The target is a thiamine phosphate synthase/TenI domain-containing protein from Actinomycetota.

Target sequence: MAPRLLVLTDRSQLPPGRSLVEQVSRCVDADARWVLLRERALPTPERTRLASELARLLHPVGGRLLVAAPDLGPGADGLHLRATDPPWTGRPLVVGRSVHDEAELRAAVAQGCDYVTLSPYAATASKPGYGPALGPAGLRRVLDAAPPDGTRVLALGGISPRNAAEAVAAGAHGVAVMGEVMRAGDPGSVIRDLLAALG

Starting nanobody, numbered sequentially along the chain: QVQLQESGGGLVQAGGSLRLSCAASGTDFIFDFMGWYRQAPGKERELVAGIDRLGSTNYADSVKSRFTISRDNAKNTVYLQMNSLKPEDTAVYYCAAEGLSLGDYEYWGQGTQVTVSS

Here is the predicted structure of the unmutated complex.
Amino acid sequence: MAPRLLVLTDRSQLPPGRSLVEQVSRCVDADARWVLLRERALPTPERTRLASELARLLHPVGGRLLVAAPDLGPGADGLHLRATDPPWTGRPLVVGRSVHDEAELRAAVAQGCDYVTLSPYAATASKPGYGPALGPAGLRRVLDAAPPDGTRVLALGGISPRNAAEAVAAGAHGVAVMGEVMRAGDPGSVIRDLLAALG
Amino acid sequence: QVQLQESGGGLVQAGGSLRLSCAASGTDFIFDFMGWYRQAPGKERELVAGIDRLGSTNYADSVKSRFTISRDNAKNTVYLQMNSLKPEDTAVYYCAAEGLSLGDYEYWGQGTQVTVSS
Repeated sequence: MAPRLLVLTDRSQLPPGRSLVEQVSRCVDADARWVLLRERALPTPERTRLASELARLLHPVGGRLLVAAPDLGPGADGLHLRATDPPWTGRPLVVGRSVHDEAELRAAVAQGCDYVTLSPYAATASKPGYGPALGPAGLRRVLDAAPPDGTRVLALGGISPRNAAEAVAAGAHGVAVMGEVMRAGDPGSVIRDLLAALG
Repeated sequence: QVQLQESGGGLVQAGGSLRLSCAASGTDFIFDFMGWYRQAPGKERELVAGIDRLGSTNYADSVKSRFTISRDNAKNTVYLQMNSLKPEDTAVYYCAAEGLSLGDYEYWGQGTQVTVSS
């Protein structure tokens, strides 16, 4: 079980006056079904309350809430691990992992991850030290070198409605998106455009 | 090119204090999350304290009220003030930073040893 469109949260990019719960509510109304709650610096009781609020939006429509490690308990349907986190051995969950190259992808596949996010797909003005943006050619090279087998690959990094179809054509199962949705005044429109691009 | 450099570790008597610093270089980017992790011999690396760019903080139960994390975005630096140190706090302390404007990146420093003698 794995997403084709995964929405990552980032409170710091929300439009003025917009709460995270309201931003996600608008995404769910536009048929987003998979949300990854990040917000790891929130104290655990506050993060858990937020997870419960997001789950109440998602579960009635068959959506899934993932949380960035550590686990927050029964309201979370899945757990997303960093590239360097140890393999998950706890309760049954959808398990995802961040990967950035073929070696990390191969390790995630060997561990039986349900999905990975493979980044960065598109360049921005600033590039962290994980190397240049993959683009469609880089994504194809990584997938050829480390066949994903049963693990679904989501392209992440600079994803928008303008490049989501390109990423899938290059071999991604789907896409993960953060800033384009979090910053949007009308995130529902962005979600609908992304879903249309994914087909 | 992004580099995280820890400083401020060392040997200290139980009950003493240390202040760790971690400066990020090679980028003007303000990280979404910066934090301190520690790893004692034979144990898994654990989060000690984290802070996001909005100023929210999270602490391991074992260090609450004794440790304080803060960040200076102008200097792209995160600090860990460690008071009332115990021998159990002995570990290599690692700085970590995460930024998602370009994907789900994580960066790690090389670590600084903190040793608390009884």

All structures and binding effects described here are computed, not measured.

What happens when the binder's Ser101, a CDR3 residue that only grazes target Thr124, becomes Arg? The mutation is predicted to be neutral, and the parent sequence stays. Arginine reaches target Gln13 and Lys127, but two binder contacts with target Tyr130 disappear, perhaps cancelling the gain.

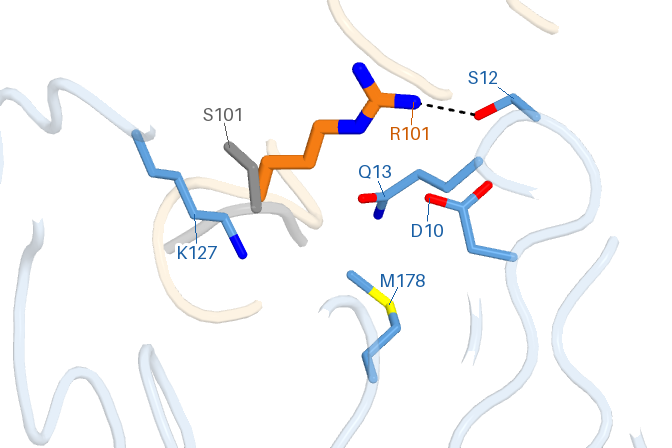
Ser101 to Arg near target Gln13 and Lys127, with the old side chain gray, the new one orange and target residues blue. Only one of the repeated predictions is pictured each time, with dashes for its possible hydrogen bonds; the text goes by what most predictions agree on, which may be fewer bonds.

How does Tyr107 to Pro fare, given that this CDR3 tyrosine rests against target Pro128 and Tyr130? Predicted affinity falls sharply. Proline makes no lasting contact, and binder Tyr105 loses target His100 and Pro120, suggesting that the constrained backbone also disturbs the loop.

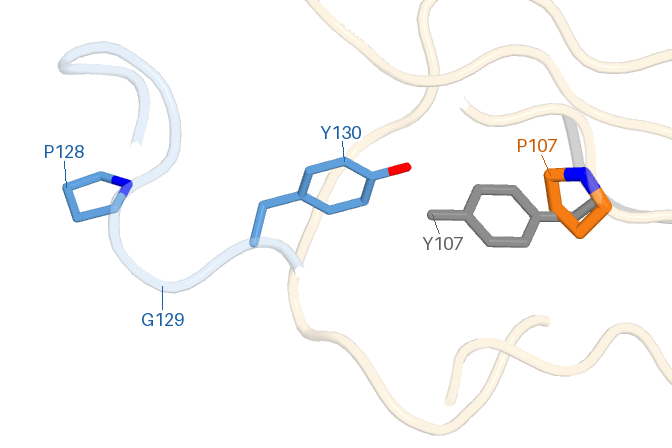
Tyr107 to Pro beside target Pro128 and Tyr130.

In CDR2, Ser56 hydrogen-bonds to target Arg11 and touches Ala41. What does Ser56 to Leu do? It is predicted to be strongly deleterious. Leucine exchanges both partners for target Leu42, and binder Leu54 loses its hold on Arg11. The larger side chain may displace the loop.

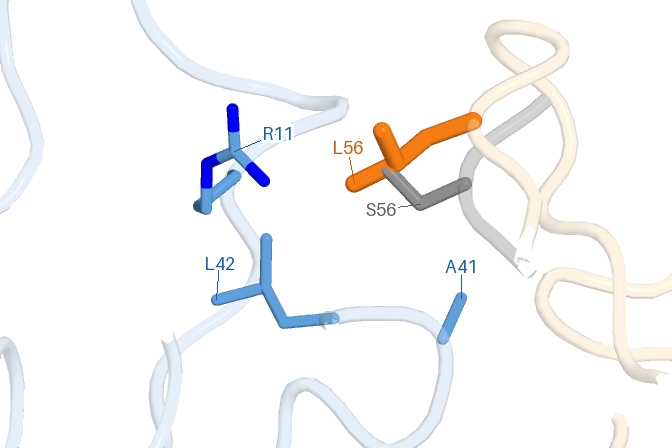
Ser56 to Leu among target Arg11, Ala41 and Leu42.

What about Leu54 to Asp, Glu106 to Ile and Tyr107 to Val together? Leu54 lies against target Arg11 and Ser12, Glu106 bonds to target Arg82, Ala83, Thr84 and Tyr130, and Tyr107 meets target Pro128 and Tyr130. The variant comes out far behind in the prediction, with no reliable binding mode. Isoleucine cannot reproduce glutamate's polar bonds, though the blame cannot be divided.

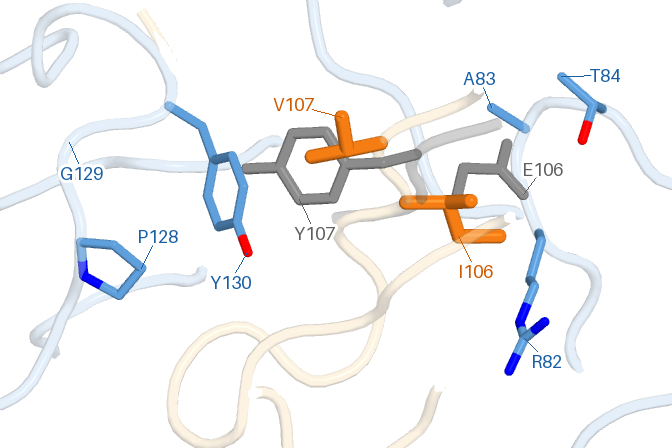
Glu106 to Ile and Tyr107 to Val near target Arg82, Thr84 and Tyr130.

Tyr105 in CDR3 nestles among target His100, Pro120, Pro128 and Tyr130. What follows from Tyr105 to Arg? Predicted affinity rises, and this variant becomes the parent sequence. Arginine keeps only His100, while binder Glu106 loses its salt bridge to target Arg82 and its backbone bond to Tyr130. The contacts do not explain the improvement.

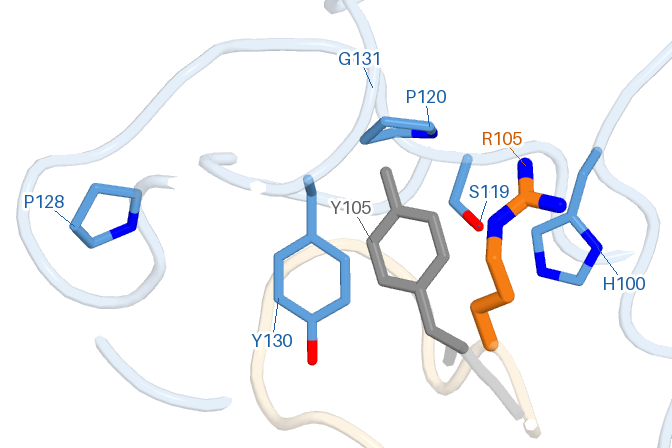
Tyr105 to Arg near target His100, Pro120, Pro128 and Tyr130.

How do Asp28 to Thr, Ser56 to Thr, Glu98 to Asp and Ser101 to Glu combine? Asp28 has no stable partner, Ser56 bonds to target Arg11, Glu98 forms salt bridges with target Arg40 and Arg82, and Ser101 skims target Thr124, Ser126 and Lys127. Predicted affinity decreases. Thr56 moves to target Ala41 and Leu42, Glu101 meets target Met178, and Asp98 retains only Arg40. Aspartate may be too short to span both arginines.

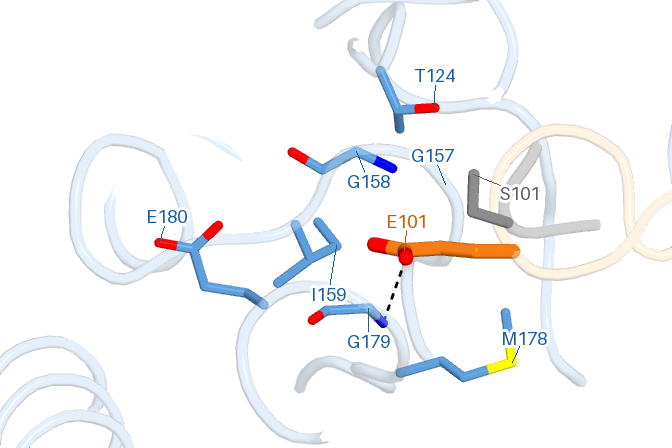
Ser101 to Glu near target Thr124 and Met178.

What if CDR2 takes Gly50 to Tyr, Thr57 to Ile and Asn58 to Tyr? Gly50 brushes target Ala41, the other two pair with its backbone, and Asn58 also contacts target Leu42, Pro43 and Thr44. The combination is predicted to be severely damaging. Tyr50 gains a hydrogen bond to target Arg82, but both backbone bonds to Ala41 vanish, possibly because the added bulk pushes the strand away.

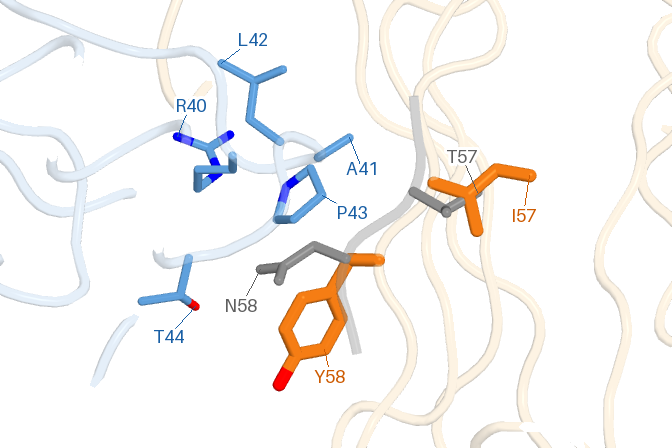
Asn58 to Tyr and Thr57 to Ile along target Arg40 to Thr44.

Phe33 in CDR1 lies against target Arg40 and Ala41. What is the effect of Phe33 to Val? It is predicted to be deleterious. Valine hardly reaches Ala41, and binder Asn58 loses its backbone bond to that residue. The ring probably fills space that valine cannot and steadies CDR2.

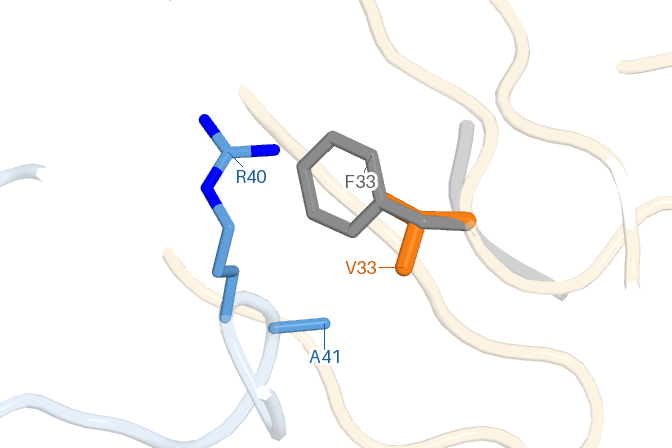
Phe33 to Val beside target Arg40 and Ala41.

What comes of Ile30 to Ala, Phe33 to Asp, Arg53 to His and Leu54 to Asp? Ile30 grazes target Lys127, Phe33 covers target Arg40 and Ala41, Arg53 touches target Ser12, and Leu54 meets target Arg11 and Ser12. Predicted affinity falls steeply, and no dependable complex emerges. Even beside arginines, acids may be poor substitutes for hydrophobic packing.

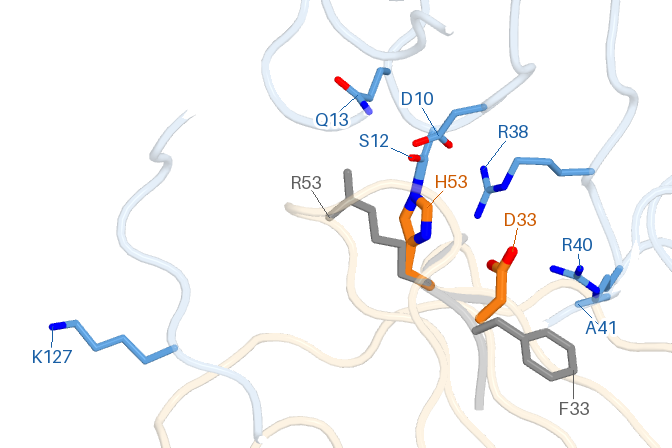
Arg53 to His and Phe33 to Asp near target Ser12, Arg40 and Ala41.

How does CDR3 respond to Gly99 to Lys, Leu100 to Lys, Arg105 to Thr and Glu106 to Gln? In order, the old residues brush target Tyr130, rest on Met178, meet His100 and engage Arg82 through Thr84. The variant lands far behind in the prediction, without a trustworthy placement. Adding lysines and removing an acid may suit this arginine-rich surface poorly.

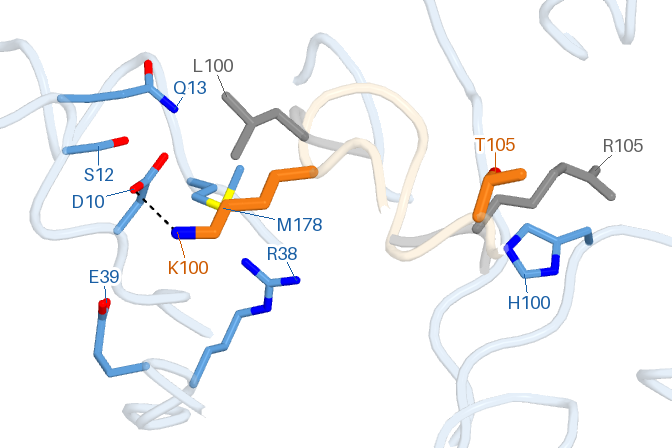
Leu100 to Lys and Arg105 to Thr near target Arg38, His100 and Met178.

What do Phe29 to Ala, Asp32 to Leu, Phe33 to Tyr and Ser56 to Asn do together? On the target, Phe29 touches Lys127, Asp32 pairs with Arg38 close to the like-charged Asp10, Phe33 covers Arg40 and Ala41, and Ser56 bonds to Arg11. Predicted affinity decreases greatly. Tyr33 keeps its partners and Asn56 shifts to Ala41 and Leu42, but Ala29 and Leu32 contribute little, and binder Glu98 loses target Arg82. These losses probably add up.

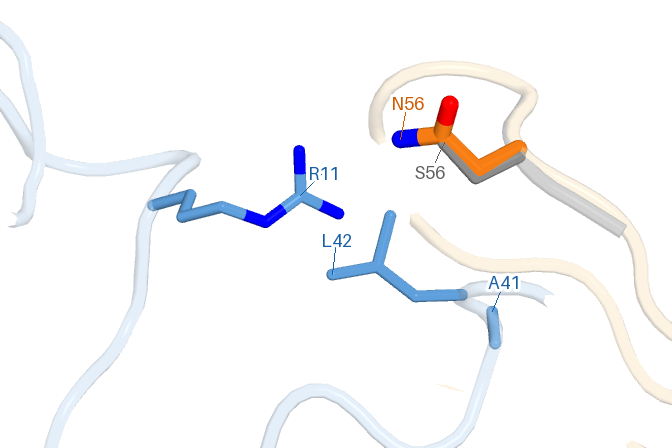
Ser56 to Asn among target Arg11, Ala41 and Leu42.

And Phe29 to Tyr, Leu54 to Trp, Ser56 to Met and Ser101 to Asp? Phe29 leans on target Lys127, Leu54 and Ser56 share target Arg11, and Ser101 skims target Thr124, Ser126 and Lys127. The set is predicted to be highly damaging, leaving no convincing binding mode. Two enlarged CDR2 side chains could crowd the area around Arg11, although neither is tested alone.

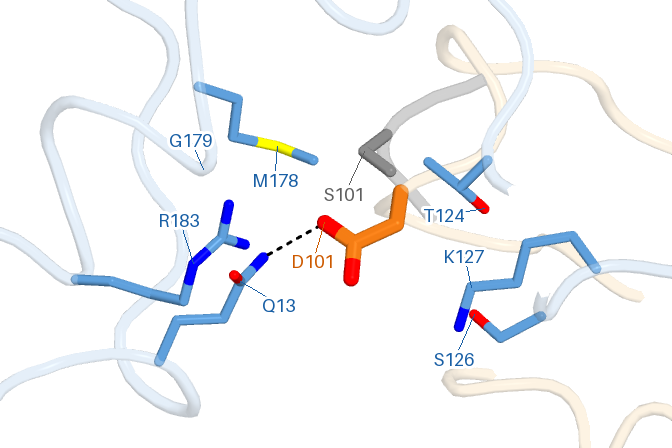
Ser101 to Asp near target Thr124, Ser126 and Lys127.

What results from Asp28 to Thr, Ser56 to Thr and Asn58 to Phe? Asp28 lacks a steady contact, Ser56 bonds to target Arg11, and Asn58 runs along target Ala41 through Thr44. The trio is predicted to be beneficial and becomes the parent sequence. Thr28 stays free, Thr56 settles on Leu42, and Phe58 packs against Ala41 while keeping the backbone bond to it. Nonpolar contact plausibly suits this patch, and the Arg11 bond appears dispensable. Both threonines also occur in an earlier losing variant, so their company matters.

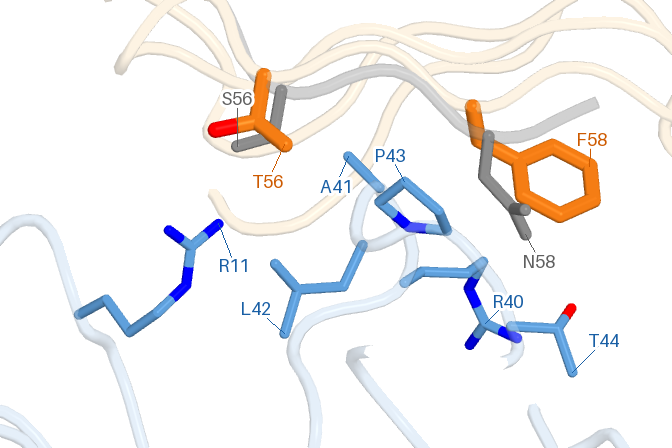
Asn58 to Phe and Ser56 to Thr near target Arg11, Ala41 and Leu42.

Arg53 in CDR2 now only brushes target Ser12. How does Arg53 to Ile compare? It is predicted to be tolerated, with no clear gain, so the parent sequence stands. Isoleucine makes the same faint contact, suggesting that little depends on this side chain here.

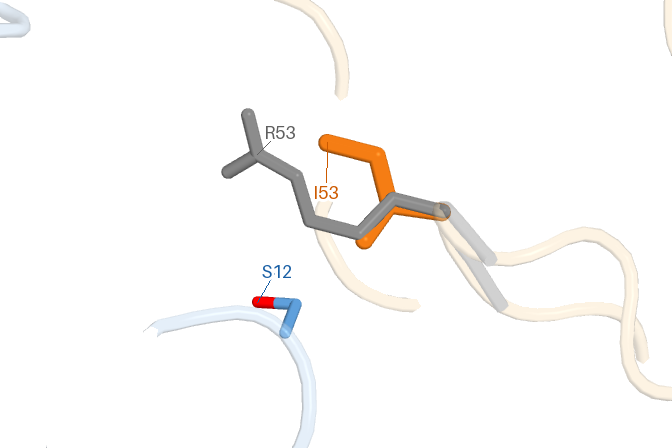
Arg53 to Ile beside target Ser12.

What happens with Phe29 to Tyr, Phe33 to Tyr, Glu98 to Thr and Leu102 to Gln? On the target, Phe29 meets Lys127 and Tyr130, Phe33 covers Arg40 and Ala41, Glu98 bridges Arg40 and Arg82, and Leu102 grazes Tyr130. Predicted affinity falls a long way, and the binder finds no credible position. Removing the charge between the two arginines is a likely contributor.

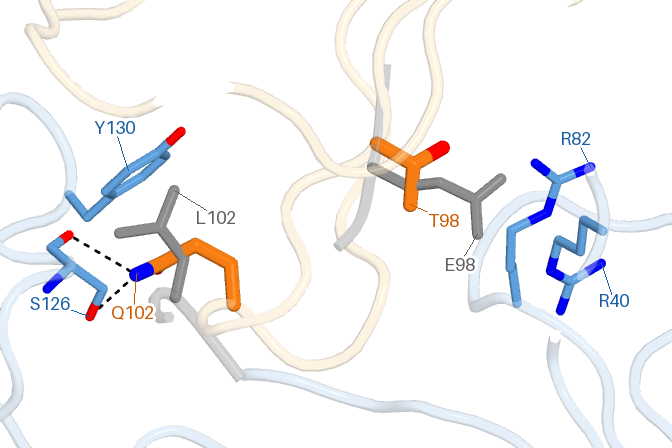
Leu102 to Gln and Glu98 to Thr near target Arg40, Arg82 and Tyr130.

How about Phe29 to Tyr, Thr57 to Gln and Phe58 to Leu? Phe29 rests on target Lys127 and Tyr130, Thr57 skims target Ala41 and Pro43, and Phe58 holds Ala41 by packing and a backbone bond. The variant is predicted to be strongly deleterious. Gln57 changes little, but Tyr29 merely grazes target Ser126, Leu58 loses the backbone bond, and binder Glu106 loses its bonds to the backbone of target Ala83 and Thr84. Such scattered losses suggest that the whole binder shifts.

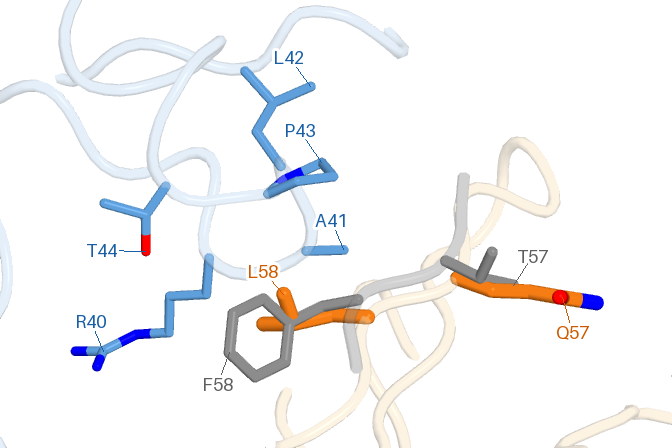
Phe58 to Leu and Thr57 to Gln near target Ala41 and Pro43.

What is the effect of Asp32 to Tyr, Gly99 to Arg, Ser101 to Trp and Glu106 to Trp? Asp32 pairs with target Arg38, which Gly99 just touches, Ser101 has no stable partner, and Glu106 engages target Arg82 through Thr84. Predicted affinity decreases drastically, with no reliable complex. Added bulk and the loss of two acids facing arginines could both be responsible.

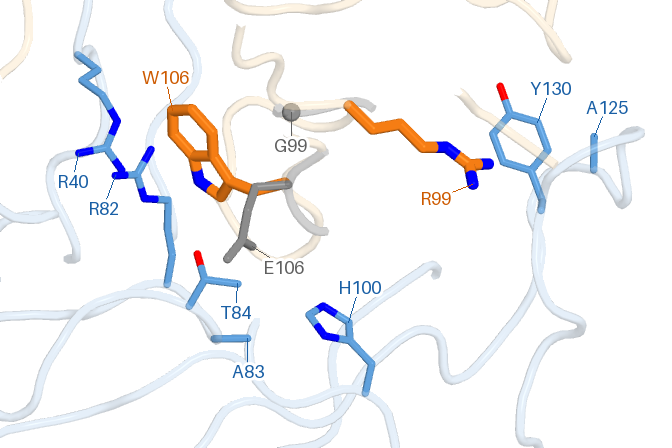
Glu106 to Trp and Gly99 to Arg, laid onto the earlier design's pose, near target Arg82, Thr84 and Tyr130.

What do Arg53 to Ile, Gly99 to Asn, Leu100 to Phe and Leu102 to Ser bring? All four old residues make only glancing contacts: Arg53 with target Ser12, Gly99 with target Arg38, and both leucines with target Tyr130. The variant comes out ahead in the prediction and becomes the parent sequence. Asn99 and Ser102 settle against Tyr130 and Phe100 against Arg38 and target Met178, although binder Asp32 loses its salt bridge to Arg38. Since Ile53 is neutral alone, closer CDR3 packing is the likelier cause.

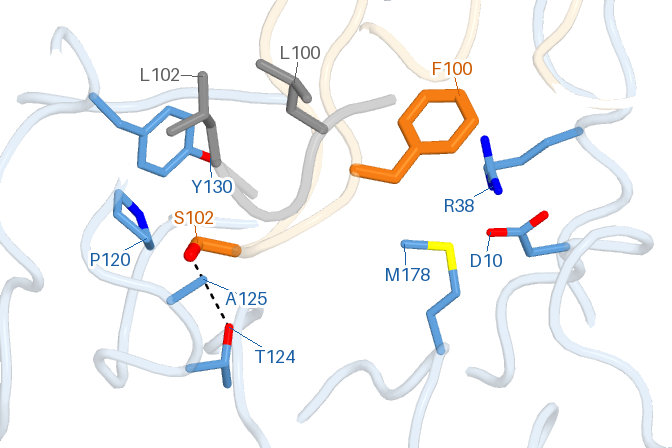
Leu102 to Ser and Leu100 to Phe near target Arg38, Tyr130 and Met178.

That variant is the best overall, far ahead of the starting nanobody in the prediction and with a confidently modelled interface. It carries Asp28 to Thr, Arg53 to Ile, Ser56 to Thr, Asn58 to Phe, Gly99 to Asn, Leu100 to Phe, Leu102 to Ser and Tyr105 to Arg.

Final sequence: QVQLQESGGGLVQAGGSLRLSCAASGTTFIFDFMGWYRQAPGKERELVAGIDILGTTFYADSVKSRFTISRDNAKNTVYLQMNSLKPEDTAVYYCAAENFSSGDREYWGQGTQVTVSS

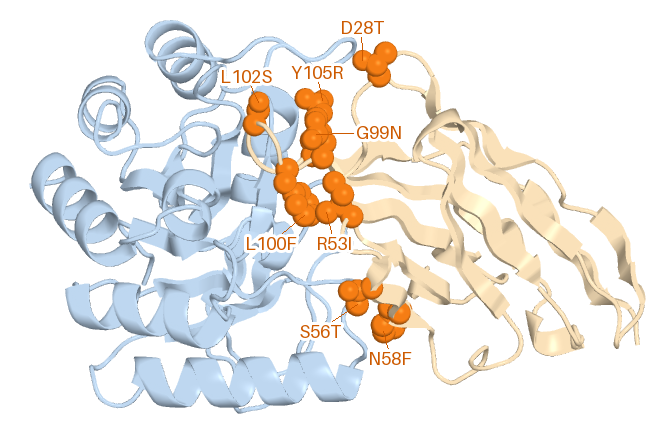
The whole final complex, with the target pale blue, the binder pale orange and side chains that differ from the start as orange spheres.

The predictions favor a binder that meets this target's arginines with well-placed acids: Glu98 between target Arg40 and Arg82, Asp52 at target Arg11, and Glu106 along target Arg82 through Thr84. Around target Ala41 and Leu42, they favor binder Phe33, a compact Thr56 and a Phe58 that preserves the backbone pairing, with Leu54 nearby against target Arg11 and Ser12. Elsewhere they favor binder Phe29 on target Lys127 and Tyr130, small polar residues at binder positions 99 and 102 against Tyr130, Phe100 on target Arg38 and Met178, and Arg105 at target His100. Binder position 53 accepts either arginine or isoleucine.

Single mutations argue against proline at binder position 107, leucine at 56 and a smaller side chain such as valine at 33. With less certainty, because the evidence comes from combined mutations, the predictions also disfavor replacing the binder's Phe29, Leu54, Glu98 or Glu106.